# Tuning a minibinder against an NTF2 family protein

The target is a nuclear transport factor 2 (NTF2) family protein from Actinomycetes, possibly a single domain of it.

Target sequence: MTDTFTEYAPGMLPAPVLAYLDARDASRYSDATALFAADAVVFDDGKTYEGGDAIDAWIRESSTEYTYTSTRIGQELVDDDHAVVLVRLDGDFPGGTVTLRYGFELRDGRIDRLAITV

The site spans a loop and strand running from Glu61 to Thr69, an acidic patch at Asp44 and Asp45, and nonpolar residues including Phe93, Val98, Leu100, Ile116 and Val118. The binder has 63 residues and meets this site with an N-terminal loop and two helices.

Starting binder: SEVRRTLTRSELRIIIRSAMREYREAKRRARASGGSEEARREVAEARRRLMMLIFLLIMMMSR

Predicted complex (target, then binder):
Amino acid sequence: MTDTFTEYAPGMLPAPVLAYLDARDASRYSDATALFAADAVVFDDGKTYEGGDAIDAWIRESSTEYTYTSTRIGQELVDDDHAVVLVRLDGDFPGGTVTLRYGFELRDGRIDRLAITV
Amino acid sequence: SEVRRTLTRSELRIIIRSAMREYREAKRRARASGGSEEARREVAEARRRLMMLIFLLIMMMSR
């Protein structure tokens, strides 16, 4: 099956998507939360986080002692308000690597939905 | 663009889902190969990784 993703280039992403990924990488939690619409929804591993308070708590959730580096390896721009970013995590957890799919839906320049899957 | 972060509980759950898929696929390959020694080692490795990840998640949920 041919991959529809192009090699990652930050200039191709909608500004709120790039800003979100940069804020998460920098552990700027309030900046990341602020990019979501007030009634936004995050879908992460079968769990749903609705609205700003739940999303902020999800962004700040506790961590293990394992560390990883993340690499944005590709993106697909479905349309002006829908982008998917592929992010590879490499770290000292069992298995050592995983690639995540971040699906963003935008409304009025803010993130309305984010789905994270493998 | 590499950035070092600590693994969150949500990320750990996603990694577990990926490890479960790999374990199931390793079992399928072992059945297809008639249980070759290499395939059996792959199944054992995938199972071990999955179990280690699950134990970590259980430890985190106790906090």

All structures and outcomes here are computed by a structural model, so they are plausible but untested. Each step makes one or more swaps in the template, the best binder so far, and is judged against it.

## 1. Position 15

What does Ile15 to Thr do in the binder's first helix?

The variant is a poorer predicted binder. Ile15 rests against the target's Phe93 and Val98, whereas the Thr version cannot be placed reliably. A smaller, more polar side chain probably covers this oily surface less well. The template keeps Ile15.

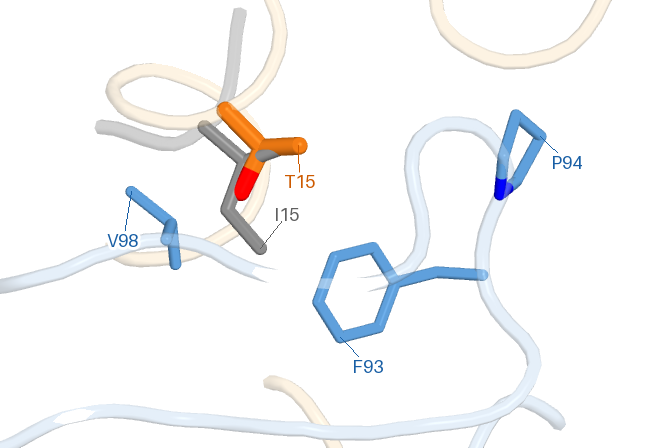
Ile15 to Thr near the target's Phe93, Pro94 and Val98, with the old side chain gray, the new one orange and target residues blue. In every panel, a dashed line is a polar contact in that particular model; only those that persist from model to model count as bonds in the text.

## 2. Position 6

How does Thr6 to Arg fare in the N-terminal loop?

It is predicted to strengthen binding. Thr6 hydrogen bonds to the target's Ser63, while Arg simply lies against that residue. Nearby, binder Thr8 and Arg9 gain hydrogen bonds to the target's Glu61 and Ser62, and Arg9 leaves the like charge of target Lys47. The benefit may come from this resettling. Arg6 joins the template.

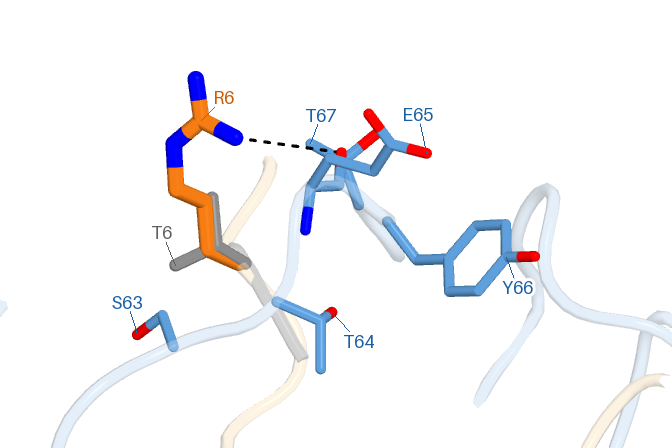
Thr6 to Arg beside target residues Ser63 through Thr67.

## 3. Positions 5 and 7

What follows from Arg5 to Lys together with Leu7 to Ser?

The pair is expected to reduce affinity sharply, and no dependable pose emerges. In the template, both loop residues form backbone hydrogen bonds: Arg5 with the target's Tyr68, and Leu7 with its Thr64 and Tyr66. Leu7 also nestles against target Tyr66, Tyr68 and Phe93. Ser would give up much of that aromatic contact, though Lys may share the blame. Both swaps are dropped.

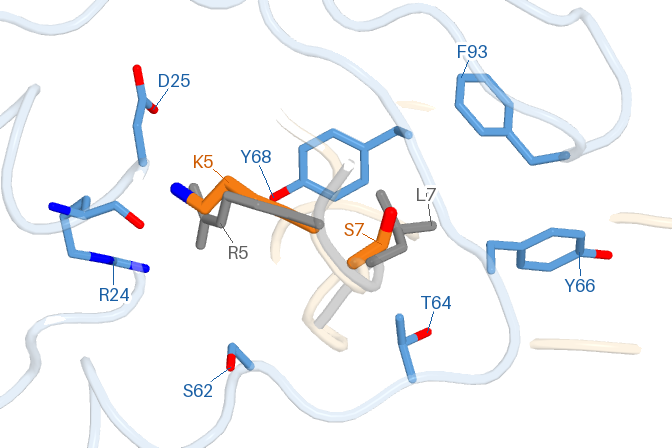
Arg5 to Lys and Leu7 to Ser among the target's Arg24, Asp25, Tyr66, Tyr68 and Phe93.

## 4. Positions 15 and 21

What happens with Ile15 to Met and Arg21 to Val?

This design comes out far behind in the prediction. Ile15 contacts the target's Phe93 and Val98, Arg21 only grazes its Val118, and the variant's placement is uncertain. Flexible Met may fit less snugly than branched Ile, or Val may unsettle the first helix. The two effects cannot be separated, and neither swap stays.

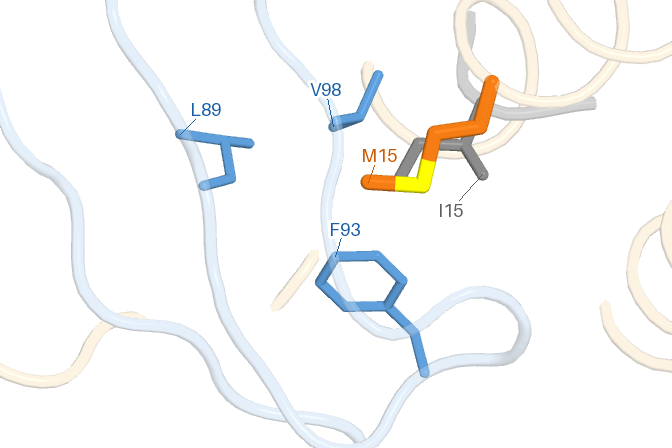
Ile15 to Met near the target's Leu89, Phe93 and Val98.

## 5. Position 14

How does the first helix take Ile14 to Tyr?

The swap is predicted to be harmful. Ile14 sits against the target's Leu100, Ile116, Thr117 and Val118. Tyr retains most of this and adds hydrogen bonds to target Asp44 and the backbone of Asp45 and Ile116. However, binder Arg9 loses its backbone bond to the target's Ser62, suggesting that the bulky ring displaces the helix. New hydrogen bonds need not repay a poorer fit, and Ile14 remains.

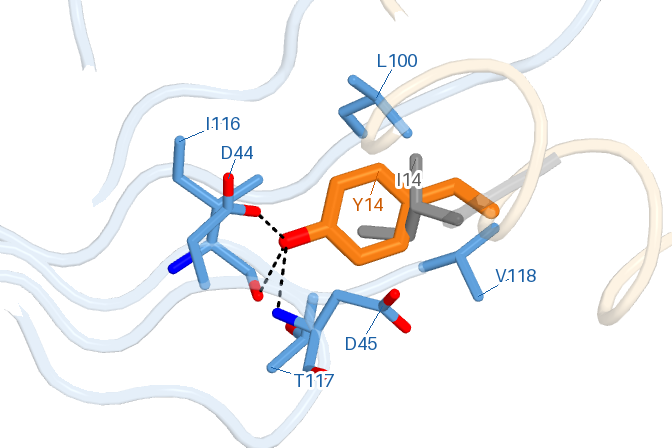
Ile14 to Tyr amid the target's Asp44, Asp45, Leu100, Ile116 and Val118.

## 6. Position 7

What is the effect of Leu7 to Lys?

Predicted binding weakens greatly, and the model finds no convincing arrangement. Lys puts a charge where Leu meets the target's Tyr66, Tyr68 and Phe93. Shielding that charge from water is probably costly and may disturb the loop's backbone pairing. The template is unchanged.

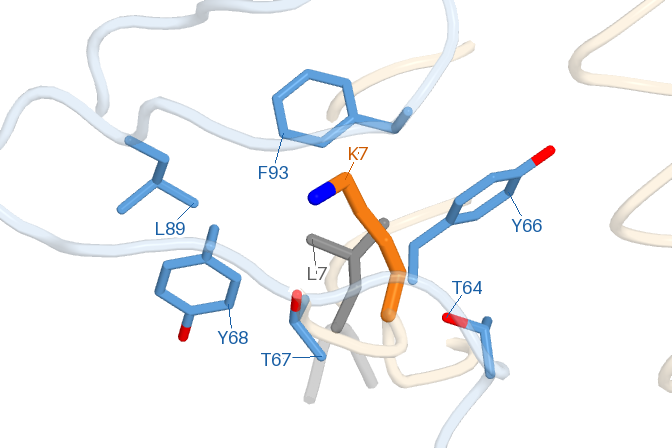
Leu7 to Lys overlaid on the template's pose, near the target's Tyr66, Tyr68, Leu89 and Phe93.

## 7. Position 10

Where does Ser10 to Asp leave the design?

It falls behind in the prediction. Ser10, near the start of the first helix, hydrogen bonds to the target's Glu61 through both side chain and backbone. Asp trades these for a salt bridge with target Lys47 and a hydrogen bond to Tyr49, but sits close to the acidic Asp44 and Glu61. Binder Thr8 also loses its bond to that Glu61. Repulsion and lost bonds seem to outweigh the gains, so Ser10 stays.

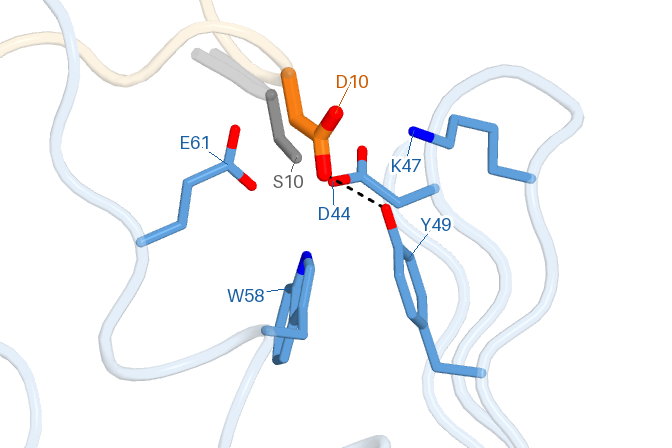
Ser10 to Asp near the target's Asp44, Lys47, Tyr49 and Glu61.

## 8. Positions 14 and 60

What comes of Ile14 to Phe plus Met60 to Phe?

The result is a poorer predicted binder. Phe14 keeps Ile's contacts and reaches the target's Asp44 and Asp45. On the second helix, Phe60 adds target Ser62 to the Ser63 and Thr64 that Met touches. Meanwhile, binder Arg9 loses its hydrogen bonds to that Ser62. The resemblance to Tyr14 suggests crowding, but either ring could be responsible. Neither is kept.

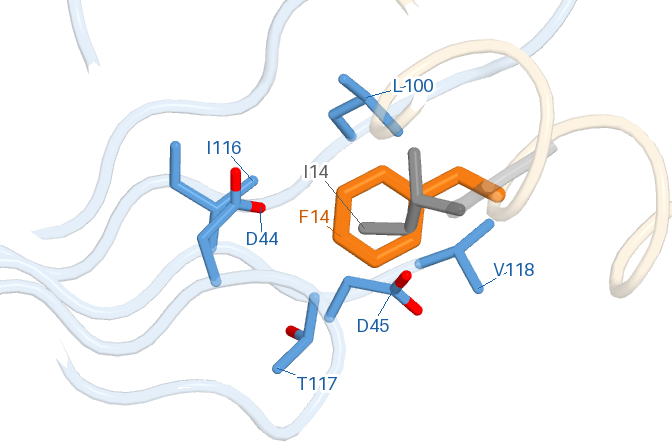
Ile14 to Phe amid the target's Asp44, Asp45, Leu100, Ile116 and Val118.

## 9. Positions 6 and 15

How do Arg6 to Asn and Ile15 to Gln perform together?

They are expected to reduce affinity by a wide margin, leaving the binder's position in doubt. Arg6 lies along the target's Ser63, and Ile15 covers its Phe93 and Val98. Polar Gln seems ill suited to that surface, although this step alone cannot assign the loss. The template stands.

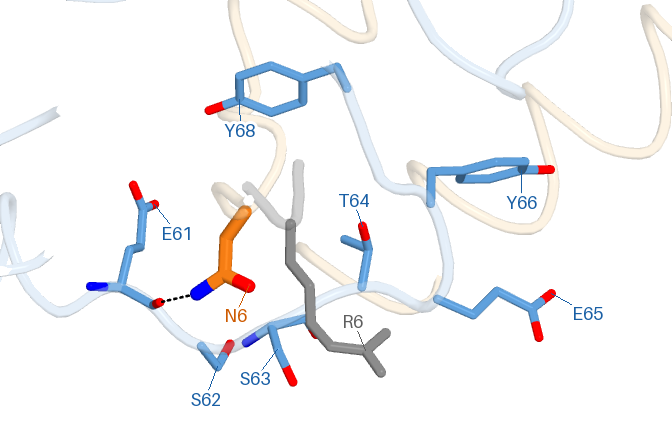
Arg6 to Asn beside the target's Ser63, Thr64, Glu65 and Tyr66.

## 10. Position 6

What does Arg6 to Asn do alone?

It is predicted to be harmless, with no real gain. Asn replaces the contact with target Ser63 by a hydrogen bond to the backbone of Thr64. Position 6 therefore appears to have some latitude, which points to Gln15 as the main problem in step 9. Arg6 is retained.

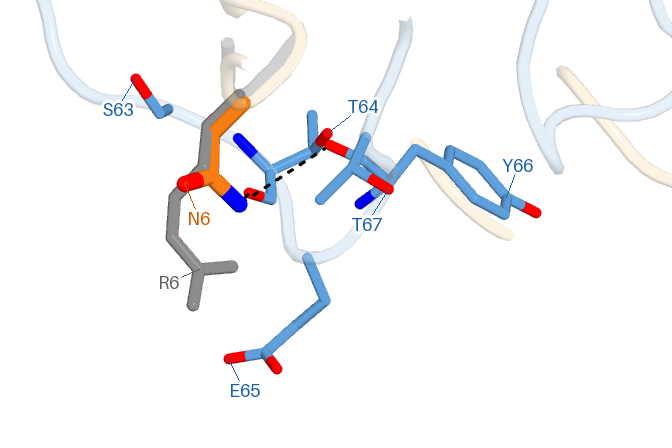
Arg6 to Asn alongside target residues Ser63 through Thr67.

## 11. Positions 7 and 15

What results from Leu7 to Lys with Ile15 to Leu?

The design is a far poorer predicted binder, without a trustworthy pose. Both original residues touch the target's Phe93, from the loop and the first helix respectively. Lys7 alone causes a similarly large setback, so this step says little about Leu15. Both swaps are discarded.

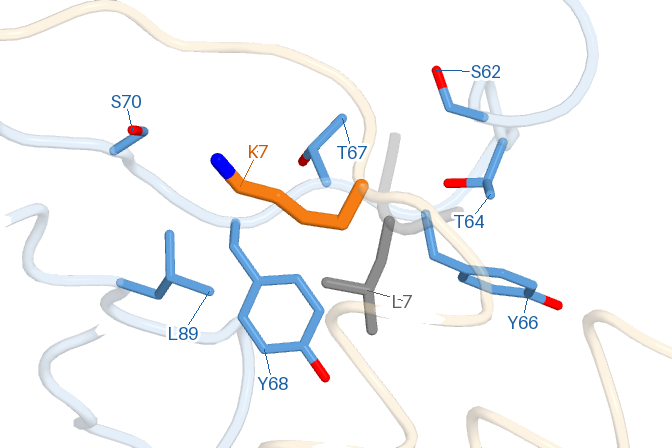
Leu7 to Lys near the target's Tyr66, Tyr68 and Leu89.

## 12. Positions 4 and 10

How does the binder respond to Arg4 to Gly and Ser10 to Arg?

The combination is predicted to be very harmful, and the modelled complex is unreliable. Arg4 hydrogen bonds to the target's Thr67 and lies across Tyr68 and Thr69, while Ser10 holds its Glu61. Gly removes a side chain and loosens the loop, and Arg may be too large for Ser's place. Either could explain the loss, and the template keeps both originals.

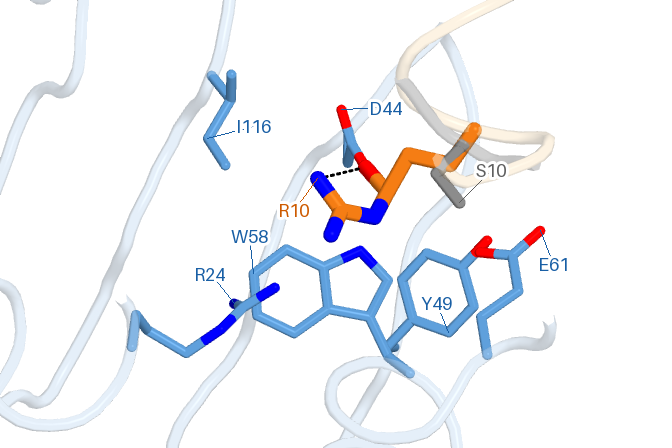
Ser10 to Arg near the target's Asp44, Tyr49, Trp58 and Glu61.

## 13. Position 56

What does Leu56 to Lys bring to the second helix?

It is expected to enhance affinity greatly. Leu56 touches the target's Tyr66. Lys preserves that contact and adds a salt bridge with the neighboring Glu65. Its hydrocarbon stem can stand in for Leu while its charged tip finds a partner, which probably explains the gain. Lys56 enters the template.

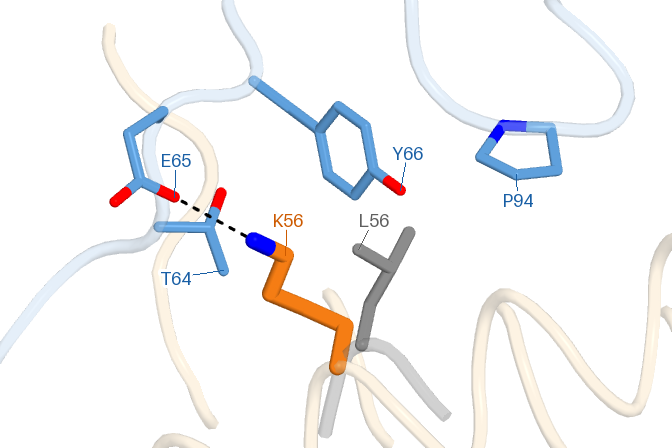
Leu56 to Lys beside the target's Thr64, Glu65, Tyr66 and Pro94.

## 14. Positions 14 and 49

How do Ile14 to Leu and Arg49 to Asn work out?

Together they come out ahead in the prediction. In this template, Ile14 touches the target's Asp45, Ile116 and Val118, and Leu also reaches Leu100 and Thr117. On the second helix, Asn49 meets target Pro94 just as Arg does. Leu may fill the space well without a ring's bulk, but neither swap is tested alone. Both are carried forward.

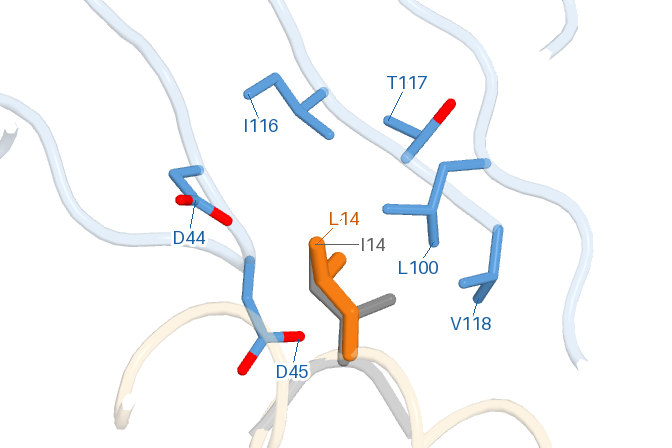
Ile14 to Leu amid the target's Asp45, Leu100, Ile116, Thr117 and Val118.

## 15. Positions 8 and 18

What changes with Thr8 to Ser and Ser18 to Glu?

Predicted binding stays about level. In the loop, Ser8 keeps the hydroxyl and with it the hydrogen bond to the target's Glu61. In the first helix, Glu18 adds target Val98 to Ser's contact with Val118. Binder Arg5 gains a salt bridge with the target's Asp25, to no evident benefit. Neither swap is adopted.

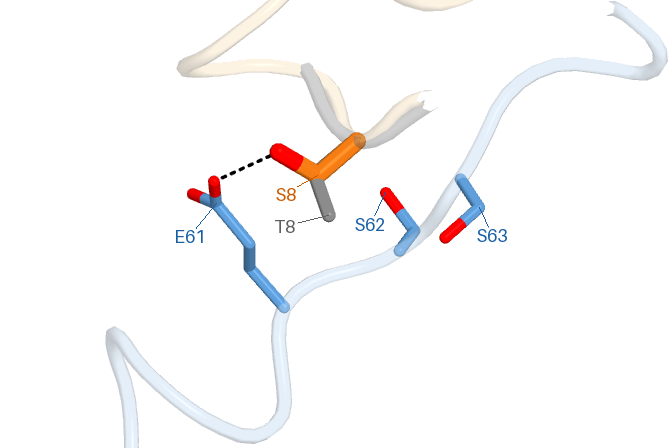
Thr8 to Ser near the target's Glu61, Ser62 and Ser63.

## 16. Position 18

What about Ser18 to Glu by itself?

It is predicted to be neutral. Glu again spans the target's Val98 and Val118, but its charge finds no partner. This also suggests that Ser8 has little effect in step 15. The template keeps Ser18.

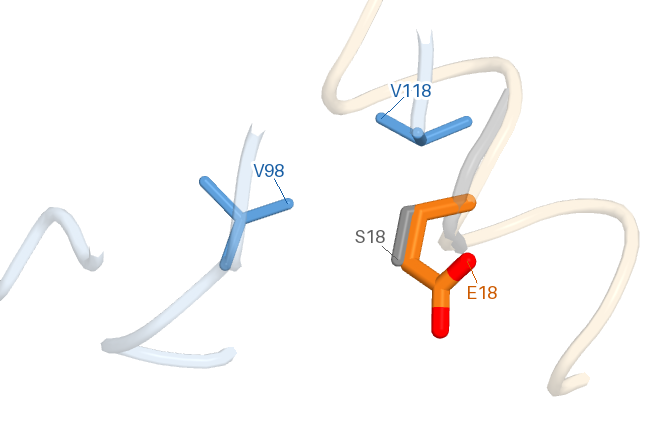
Ser18 to Glu beside the target's Val98 and Val118.

## 17. Positions 7 and 11

What do Leu7 to Ile and Glu11 to Lys produce?

The pair comes out roughly even in the prediction. Ile7 preserves Leu's backbone bonds and its contacts with the target's Tyr66, Tyr68 and Phe93. In the first helix, Lys11 gives up Glu's hydrogen bond to target Tyr68, touches Leu89 and approaches the like-charged Arg24. Both seem tolerated, though opposing effects could cancel. Neither is carried forward.

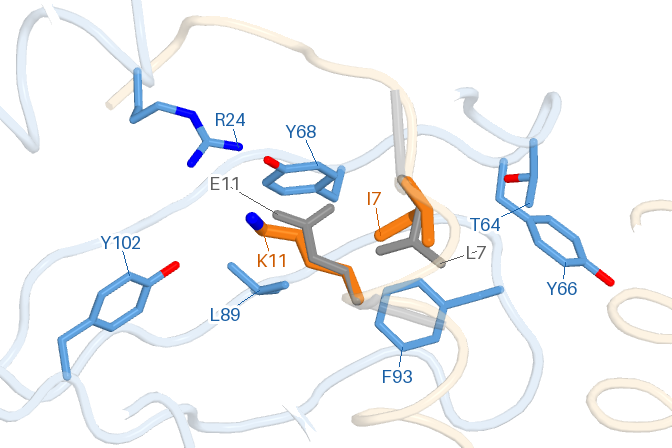
Leu7 to Ile and Glu11 to Lys among the target's Arg24, Tyr66, Tyr68, Leu89 and Phe93.

## The resulting design

The best design is the template from step 14, carrying Thr6 to Arg, Ile14 to Leu, Arg49 to Asn and Leu56 to Lys. It is a far better predicted binder than the start, and its interface is modelled with confidence.

Final binder: SEVRRRLTRSELRLIIRSAMREYREAKRRARASGGSEEARREVAEARRNLMMLIFKLIMMMSR

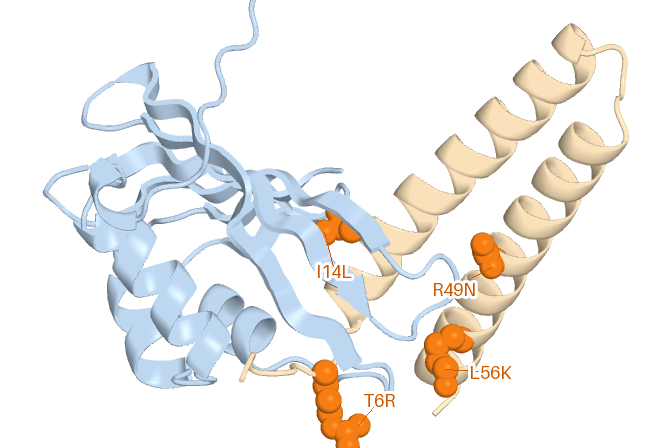
The whole final complex, with the target pale blue, the binder pale orange and side chains that differ from the start as orange spheres.

## What this target wants

The predictions favor a binder loop that pairs its backbone with the target's Thr64, Tyr66 and Tyr68, and sets Leu, or perhaps Ile, at position 7 against the target's aromatic rings. Arg4 and Arg5 accompany this pairing, though neither is tested alone.

In the first helix, they favor small, neutral Ser10 beside the target's Glu61, a medium aliphatic side chain at 14, and Ile15 against target Phe93 and Val98. Binder Arg13 and Arg17 supply salt bridges to the target's Asp45. In the second helix, Lys56 gives the clearest predicted gain, pairing with target Glu65 while still touching Tyr66. Binder positions 6, 8 and 18 allow some polar alternatives.

The predictions argue against Lys at 7, polar side chains at 15, Asp at 10 and probably any aromatic ring at 14. Here, an added charge appears most useful when it finds an opposite partner and preserves the contacts already in place.